# Exploring a minibinder for thymidylate kinase

Target, thymidylate kinase: MQGDRRKGGKFITLEGGDGSGKSTQSRLLAEFLETRSVETLLTREPGGAPGADEIRELILTGDPDRWDAVGETLLFYASRRNHLRLTIWPALEEGRWVISDRFADSTMAYQGYGNQLGEEAVQRIHDFAVGSFAPDLTFIFDIPAEEGLKRTMGRTHDEVRFEKMDLSFHERLRDGFLDIARKNPDRCILIDATRSVDAIQQELRETVAARLLP

Starting binder: SRERRKEIVDFLLKNLEPYLDPKLFELVKKIFERYAEGGDPIEAILVGLALLKKKGPNFPEEVKKVFKEI

Backbone model:
Amino acid sequence: MQGDRRKGGKFITLEGGDGSGKSTQSRLLAEFLETRSVETLLTREPGGAPGADEIRELILTGDPDRWDAVGETLLFYASRRNHLRLTIWPALEEGRWVISDRFADSTMAYQGYGNQLGEEAVQRIHDFAVGSFAPDLTFIFDIPAEEGLKRTMGRTHDEVRFEKMDLSFHERLRDGFLDIARKNPDRCILIDATRSVDAIQQELRETVAARLLP
Amino acid sequence: SRERRKEIVDFLLKNLEPYLDPKLFELVKKIFERYAEGGDPIEAILVGLALLKKKGPNFPEEVKKVFKEI
């Protein structure tokens, strides 16, 4: 079975709503690991491999109503499976560490909680597509739902009306990430993402050093 | 079983094309052609299940059966 680590590569994921700083923090964390002579692959989802990018395009192309929550979940997992097979698992097998900006917790949070598909449905698809493979460490970036909505909608006043219609989604999304962290305390570290980039990065580095570095 | 995969994919693409807009069909074609060339059957199954769930015209019953054979 592909996906078991055999050569010491670690898989780290960063999760949280849009605008929570994941891409900046993941890049800085990769830079830190390189200073410690840890060869690191930085990637992200959806996408991250040619086939995964094609499947991501299926989700994004055409009528936005084409896929319901189940359909989206199936396609996200098809993309994730391709990303695992072609990018993540090979890197881990070579002993490289992998940092992914989003992974399976994003689908559980967005589709399972936010779109209210439910935890059981998402987990069944996860078990089929991924099996027992999981990150060694997940940072869950937390910000208040109203702040997350504002960061997602950008800066125009015209978008404020959609903020009220979407707030319940962002509340469910945040609650979903918090619930994932609570249910997985050995893997997940909850990060207060309202802090400065430097404060967050210091915590990430200290955690990785304590948990995963010799 | 590469030959069997190619037979399944050829059947699927021929029968899916009338039910999919051209942009969607080209993306689906790339994915199933990769399966035919030795790609992962789990990816193909997931895409096939999503297609069966999509809104729009119902596919012929023979197409639905082929997705189950993957």
């Amino acid at each position: 079975m592909q996906g078991d680590r055999r050569k010491g590569g670690k898989f780290i994921t960063l999760e949280g709503g849009d605008g929570s700083g994941k891409s900046t923090q993941s890049r800085l964390l990769a830079e830190f690991l390189e200073t410690r002579s840890v060869e690191t692959l930085l990637t992200r989802e959806p996408g991250g491999a040619p086939g995964a990018d094609e499947i991501r395009e299926l989700i994004l192309t055409g009528d936005p109503d084409r896929w319901d929550a189940v359909g989206e979940t199936l396609l996200f997992y098809a993309s994730r499976r391709n990303h695992l097979r072609l990018t993540i698992w090979p890197a881990l097998e070579e002993g490289r560490w992998v940092i992914s900006d989003r992974f399976a917790d994003s689908t559980m949070a967005y589709q399972g909680y936010g779109n209210q598909l439910g935890e059981e449905a998402v987990q069944r698809i996860h078990d089929f597509a991924v099996g027992s493979f999981a990150p060694d460490l997940t940072f869950i970036f937390d910000i208040p739902a109203e702040e997350g909505l504002k960061r997602t909608m950008g800066r125009t006043h015209d978008e404020v009306r959609f903020e009220k219609m979407d707030l319940s989604f962002h509340e469910r999304l945040r609650d979903g990430f918090l619930d994932i962290a609570r249910k997985n305390p050995d893997r997940c570290i909850l990060i207060d993402a309202t802090r400065s980039v430097d404060a967050i990065q210091q915590e990430l580095r200290e955690t990785v050093a304590a948990r995963l570095l010799p | 079983s590469r030959e069997r995969r190619k037979e399944i994919v050829d059947f699927l693409l021929k029968n899916l094309e009338p039910y999919l807009d051209p942009k969607l069909f080209e993306l689906v074609k790339k994915i199933f052609e990769r399966y035919a060339e030795g790609g992962d059957p789990i990816e193909a199954i997931l895409v096939g299940l999503a297609l069966l769930k999509k809104k729009g015209p119902n596919f012929p019953e023979e197409v639905k059966k082929v997705f189950k054979e993957i």

All structures and outcomes here come from computation, not from measurements of binding.

## Candidate 1

How does A50→S/K54→R affect the binder's predicted affinity for the target?

Predicted affinity decreases, so the starting binder remains the reference, the best design so far. Both replacements lie in binder helix 3. Serine keeps alanine's contacts with target W67, L74 and L75 and adds G71, but brings a hydroxyl into greasy surroundings. Arginine sets its positive charge near target R66. Either could be responsible.

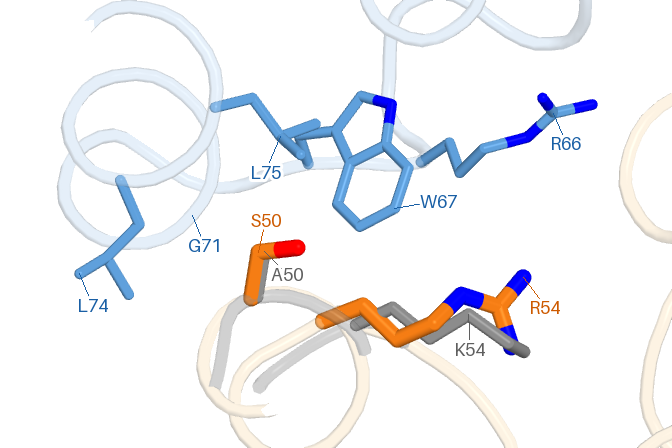
A50→S/K54→R beside target R66, W67, G71, L74 and L75, with old side chains gray, new ones orange and target residues blue. Only one of the repeated predictions is pictured each time, with dashes for its possible hydrogen bonds; the text goes by what most predictions agree on, which may be fewer bonds.

## Candidate 2

Does I45→Q/K55→E raise, lower or preserve predicted binding?

It raises predicted binding and becomes the reference. In helix 3, glutamine rests against target F128 as isoleucine did. Position 55 gives up a backbone hydrogen bond and only grazes target R66, though a negative charge plausibly suits that neighbor. Binder K23 and V47 gain contacts with target T61 and L75, respectively. The credit cannot be divided between the replacements.

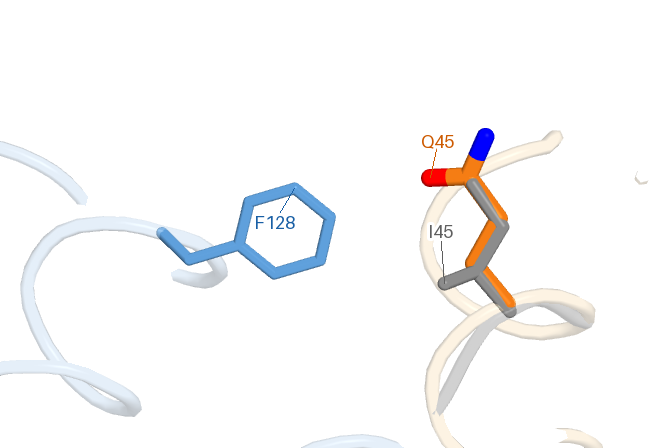
I45→Q beside target F128.

## Candidate 3

How does I42→V/K53→V compare with the reference?

It probably matches the reference in predicted binding and is not adopted. In helix 3, V42 preserves isoleucine's contacts with target R81 and F128. V53 still meets target V70 but loses lysine's salt bridge to target D68. That bridge may be dispensable, unless the two replacements offset each other.

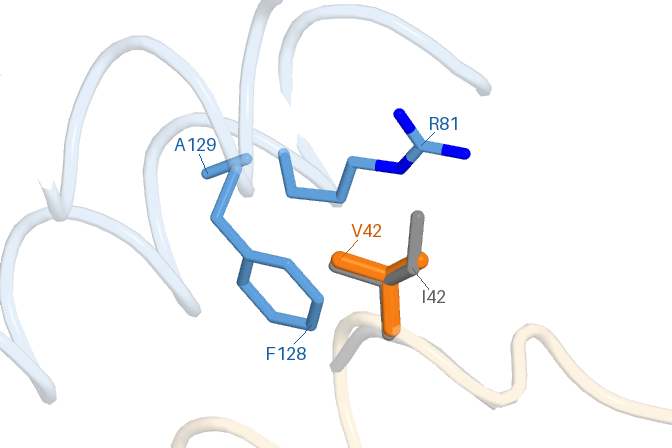
I42→V among target R81, F128 and A129.

## Candidate 4

True or false: D40→E changes predicted binding very little?

False; predicted binding deteriorates. In the loop before binder helix 3, aspartate lies against target R81 and R85 and forms a salt bridge with R81. The longer glutamate bridges to both but no longer packs against R81. Close fit may matter more here than another charge pair.

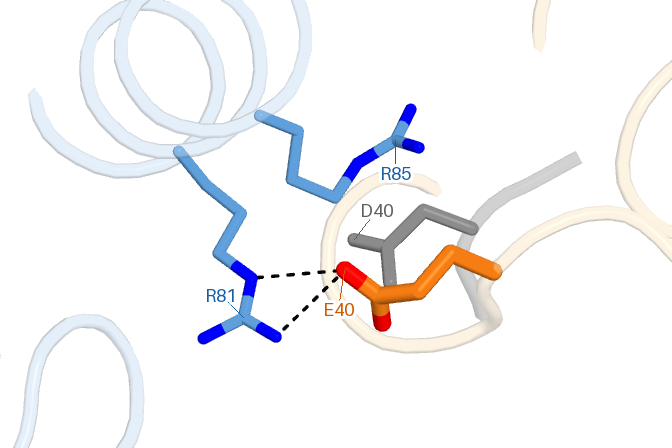
D40→E with target R81 and R85.

## Candidate 5

What does D21→P do to predicted affinity?

Predicted affinity increases, making this the new reference. In the loop before binder helix 2, aspartate's salt bridge with target R66 gives way to a glancing contact. Nearby, binder L24 gains contact with target T61, and binder V28 with target L58. Proline restricts backbone motion and may help seat the helix.

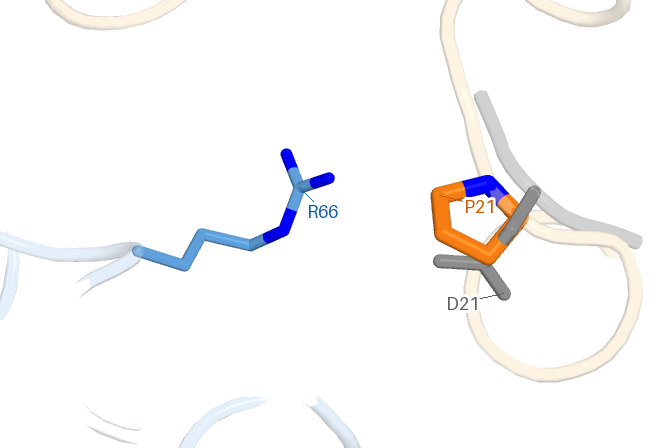
D21→P near target R66.

## Candidate 6

Is predicted binding raised, lowered or preserved by K54→V?

It is lowered. Valine touches target R66 and W67 just as lysine does, but binder L24 and V28 lose their contacts with target T61 and L58. A short, branched side chain, less suited to a helix, may shift how the binder sits.

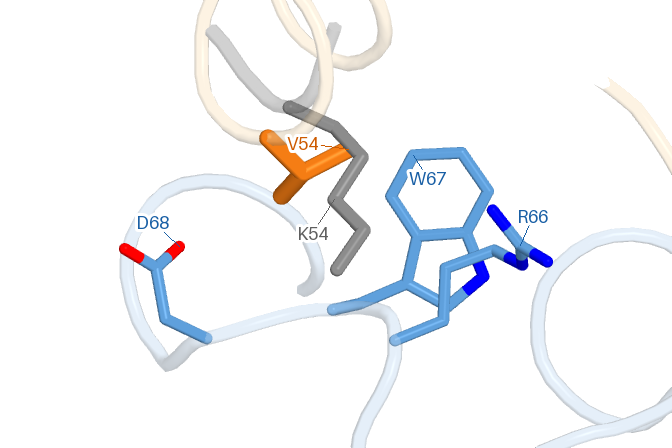
K54→V beside target R66, W67 and D68.

## Candidate 7

How does K54→T fare against the reference?

It probably underperforms the reference in predicted binding. Threonine also retains target R66 and W67, yet binder L24 leaves target T61 and binder K53 loses its bridge to target D68. Threonine resembles valine with a polar group, so polarity alone does not appear to substitute for lysine.

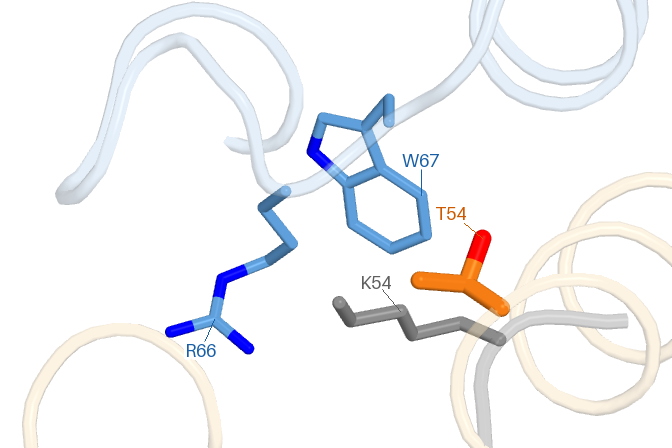
K54→T beside target R66 and W67.

## Candidate 8

True or false: R34→M/L51→N leaves predicted binding nearly unchanged?

False; predicted binding deteriorates sharply. Uncharged methionine in helix 2 cannot keep arginine's salt bridge with target E54, although binder K30 forms one instead. In helix 3, asparagine only brushes target W67, as leucine did, along with R66. Losing the original bridge could matter, as could losing a leucine that may support the binder's fold.

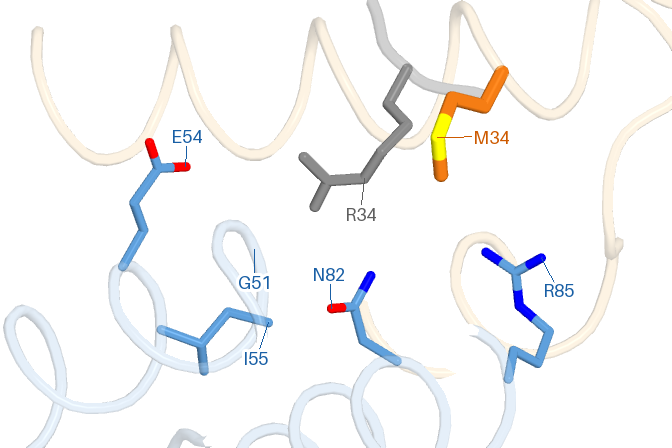
R34→M with target G51, E54, I55, N82 and R85.

## Candidate 9

What effect does I42→Q have on predicted affinity?

Predicted affinity decreases. Glutamine keeps isoleucine's contacts with target R81 and F128, adding hydrogen bonds to R81 and the F128 backbone. These may not repay the cost of stripping water from an amide. Valine's earlier showing also fits a preference for nonpolar side chains here.

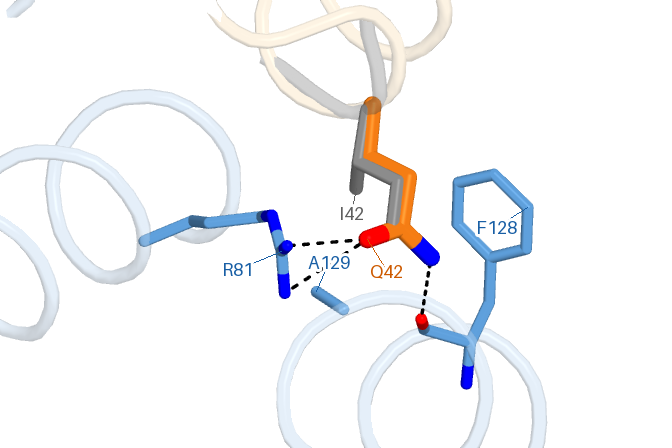
I42→Q among target R81, F128 and A129.

## Candidate 10

Does Y19→W/K23→L raise, lower or preserve predicted binding?

It lowers predicted binding. Tyrosine in helix 1 only skims target R66, and tryptophan has no consistent target contact. In helix 2, leucine meets target T61 as lysine did. These small differences do not explain the decline.

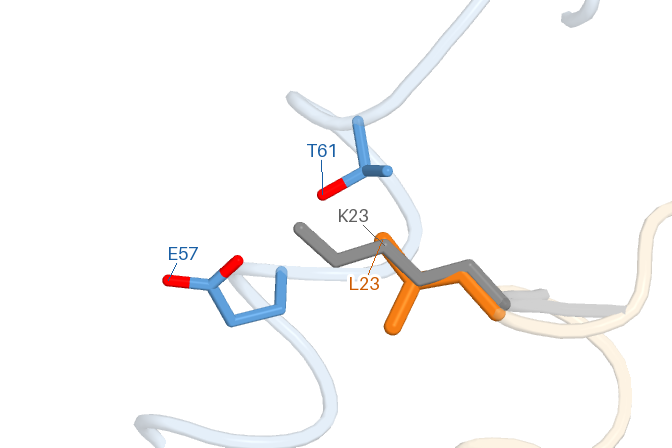
K23→L near target E57 and T61.

## Candidate 11

How does R34→V/V47→F measure up to the reference?

It probably falls far short, since no reliable bound arrangement is predicted. Valine cannot reproduce binder R34's salt bridge with target E54, and phenylalanine may be too bulky where binder V47 meets target L75. Both explanations are inferences from the reference.

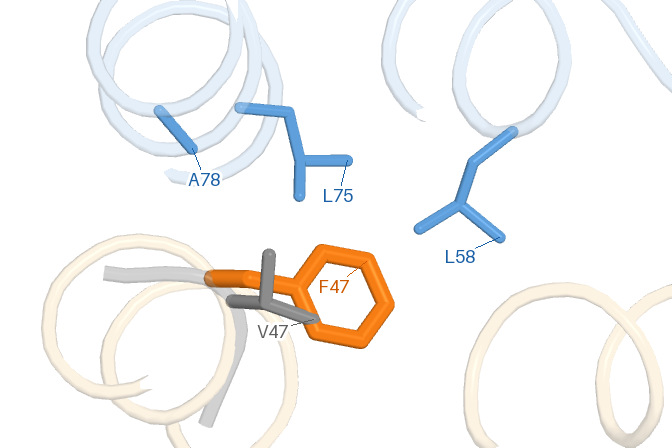
V47→F overlaid on the reference pose, with target L58, L75 and A78.

## Candidate 12

True or false: L24→I/L46→W makes little difference to predicted binding?

False; predicted binding deteriorates greatly, and the binder's placement becomes uncertain. In the reference, binder L24 touches target L58, T61 and R66, while binder L46 nestles among target Y77, A78 and F128. Tryptophan may overfill that space, but isoleucine's different branching could also contribute.

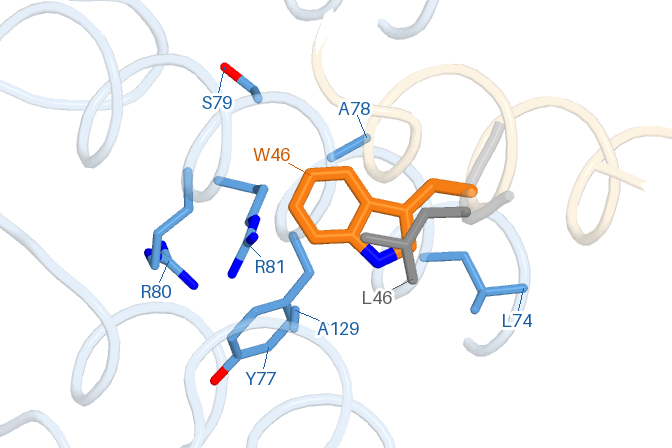
L46→W superimposed on the reference pose, with target L74, Y77, A78, R81 and A129.

## Candidate 13

How does K54→R alone affect predicted affinity?

Predicted affinity decreases. Arginine keeps lysine's contacts with target R66 and W67 but brings its charge close to R66, and the salt bridge that binder E55 makes with R66 in the reference disappears. Binder L24 and V28 also lose contacts. Since valine and threonine fall short too, lysine's slender, flexible chain may be what suits this site.

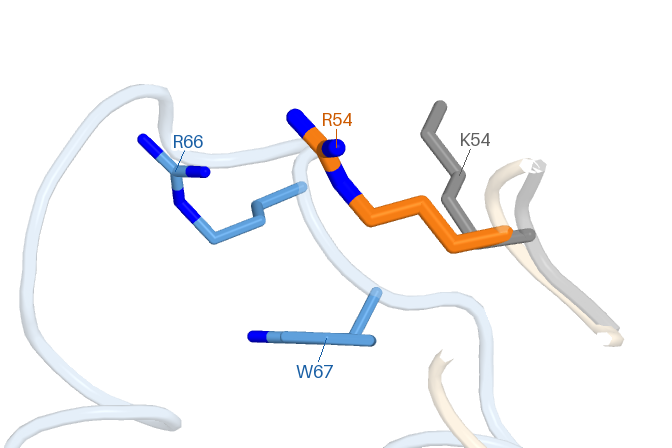
K54→R beside target R66 and W67.

## Candidate 14

Is predicted binding raised, lowered or preserved by E43→N?

It is lowered greatly. Glutamate in helix 3 touches target I55 and hydrogen-bonds to target N82. The shorter, neutral asparagine loses both and bonds to the backbone of target A78 instead, while binder V47 parts from target L75. Glutamate's reach, and perhaps its charge, appear important.

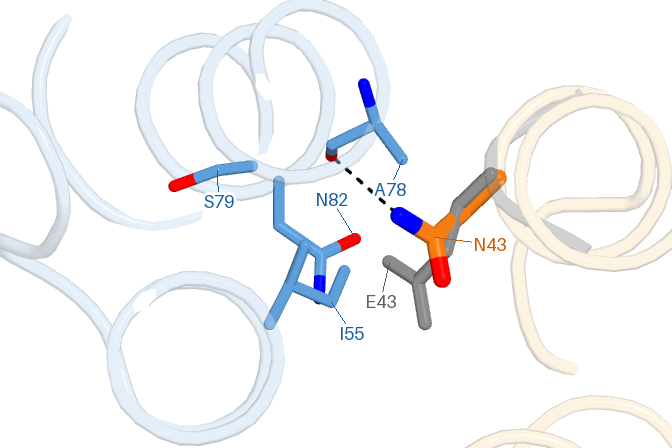
E43→N with target I55, A78, S79 and N82.

## Candidate 15

Where does I42→D/L49→W stand relative to the reference?

It probably trails by a wide margin, with no dependable complex predicted. Aspartate puts a charge where binder I42 meets target R81 and F128, a site that already disfavors glutamine. Tryptophan adds bulk where binder L49 meets target L74. Either could disrupt the fit.

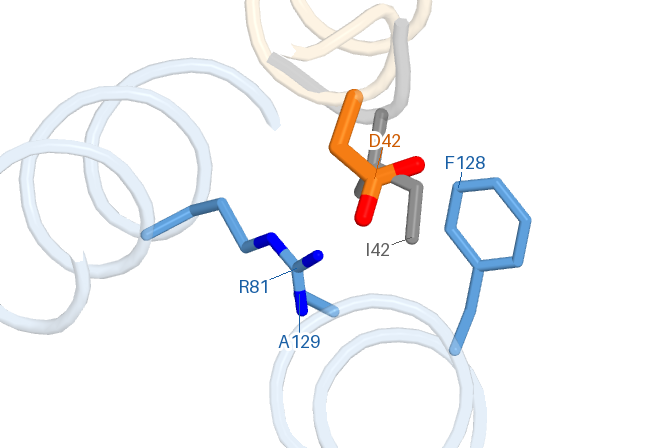
I42→D placed on the reference pose, among target R81, F128 and A129.

## Candidate 16

True or false: R34→T/A50→F barely alters predicted binding?

False; predicted binding deteriorates markedly. Threonine loses the bridge to target E54 and finds no stable partner. Phenylalanine keeps alanine's contacts with target W67, L74 and L75 and adds G71, but binder K23 and L24 leave target T61. The ring may wedge the surfaces apart, though its effect is not isolated.

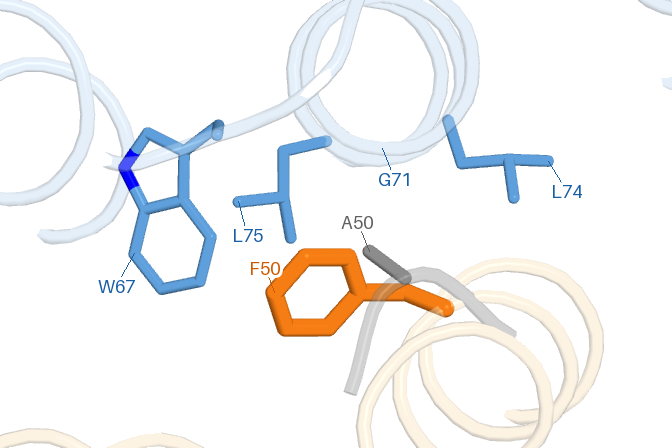
A50→F among target W67, G71, L74 and L75.

## What the target favors

Candidate 5 is the best overall, carrying D21→P/I45→Q/K55→E. Its interface is modelled with confidence, and its predicted binding is far better than the starting binder's.

Final binder: SRERRKEIVDFLLKNLEPYLPPKLFELVKKIFERYAEGGDPIEAQLVGLALLKKEGPNFPEEVKKVFKEI

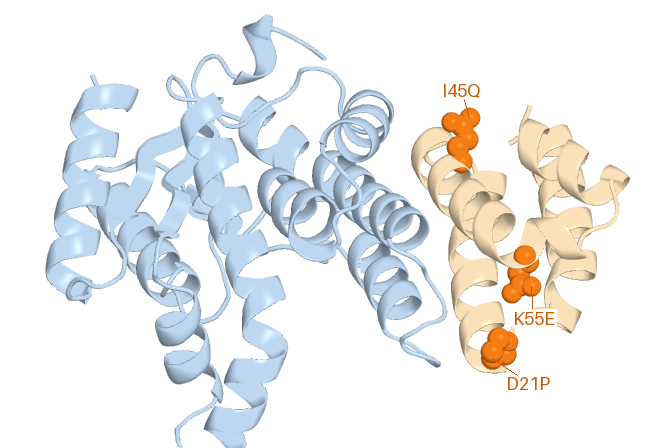
The whole final complex, with the target pale blue, the binder pale orange and side chains that differ from the start as orange spheres.

The predictions favor modestly sized nonpolar side chains along binder helix 3: isoleucine or perhaps valine at 42 against target R81 and F128, L46 against target Y77 and A78, and V47, L49 and A50 over target L74, L75 and W67. From binder helix 2, L24, L27, V28 and I31 cover target L58 and I55, apparently helped by proline at 21.

Among polar residues, the predictions favor binder D40 beside target R81, binder E43 reaching target N82, and binder K54 along target R66 and W67. Binder Q45 and E55 are favored as a pair, with E55 bridging to target R66. Binder R34 opposite target E54 looks worth keeping, although it is only ever replaced alongside another residue.

The predictions argue against polar side chains at binder position 42, a longer acid at 40, asparagine at 43, and arginine, valine or threonine at 54. Large aromatics at 46, 47, 49 or 50 also look risky, on the evidence of paired replacements. An added hydrogen bond or salt bridge does not by itself ensure better predicted binding.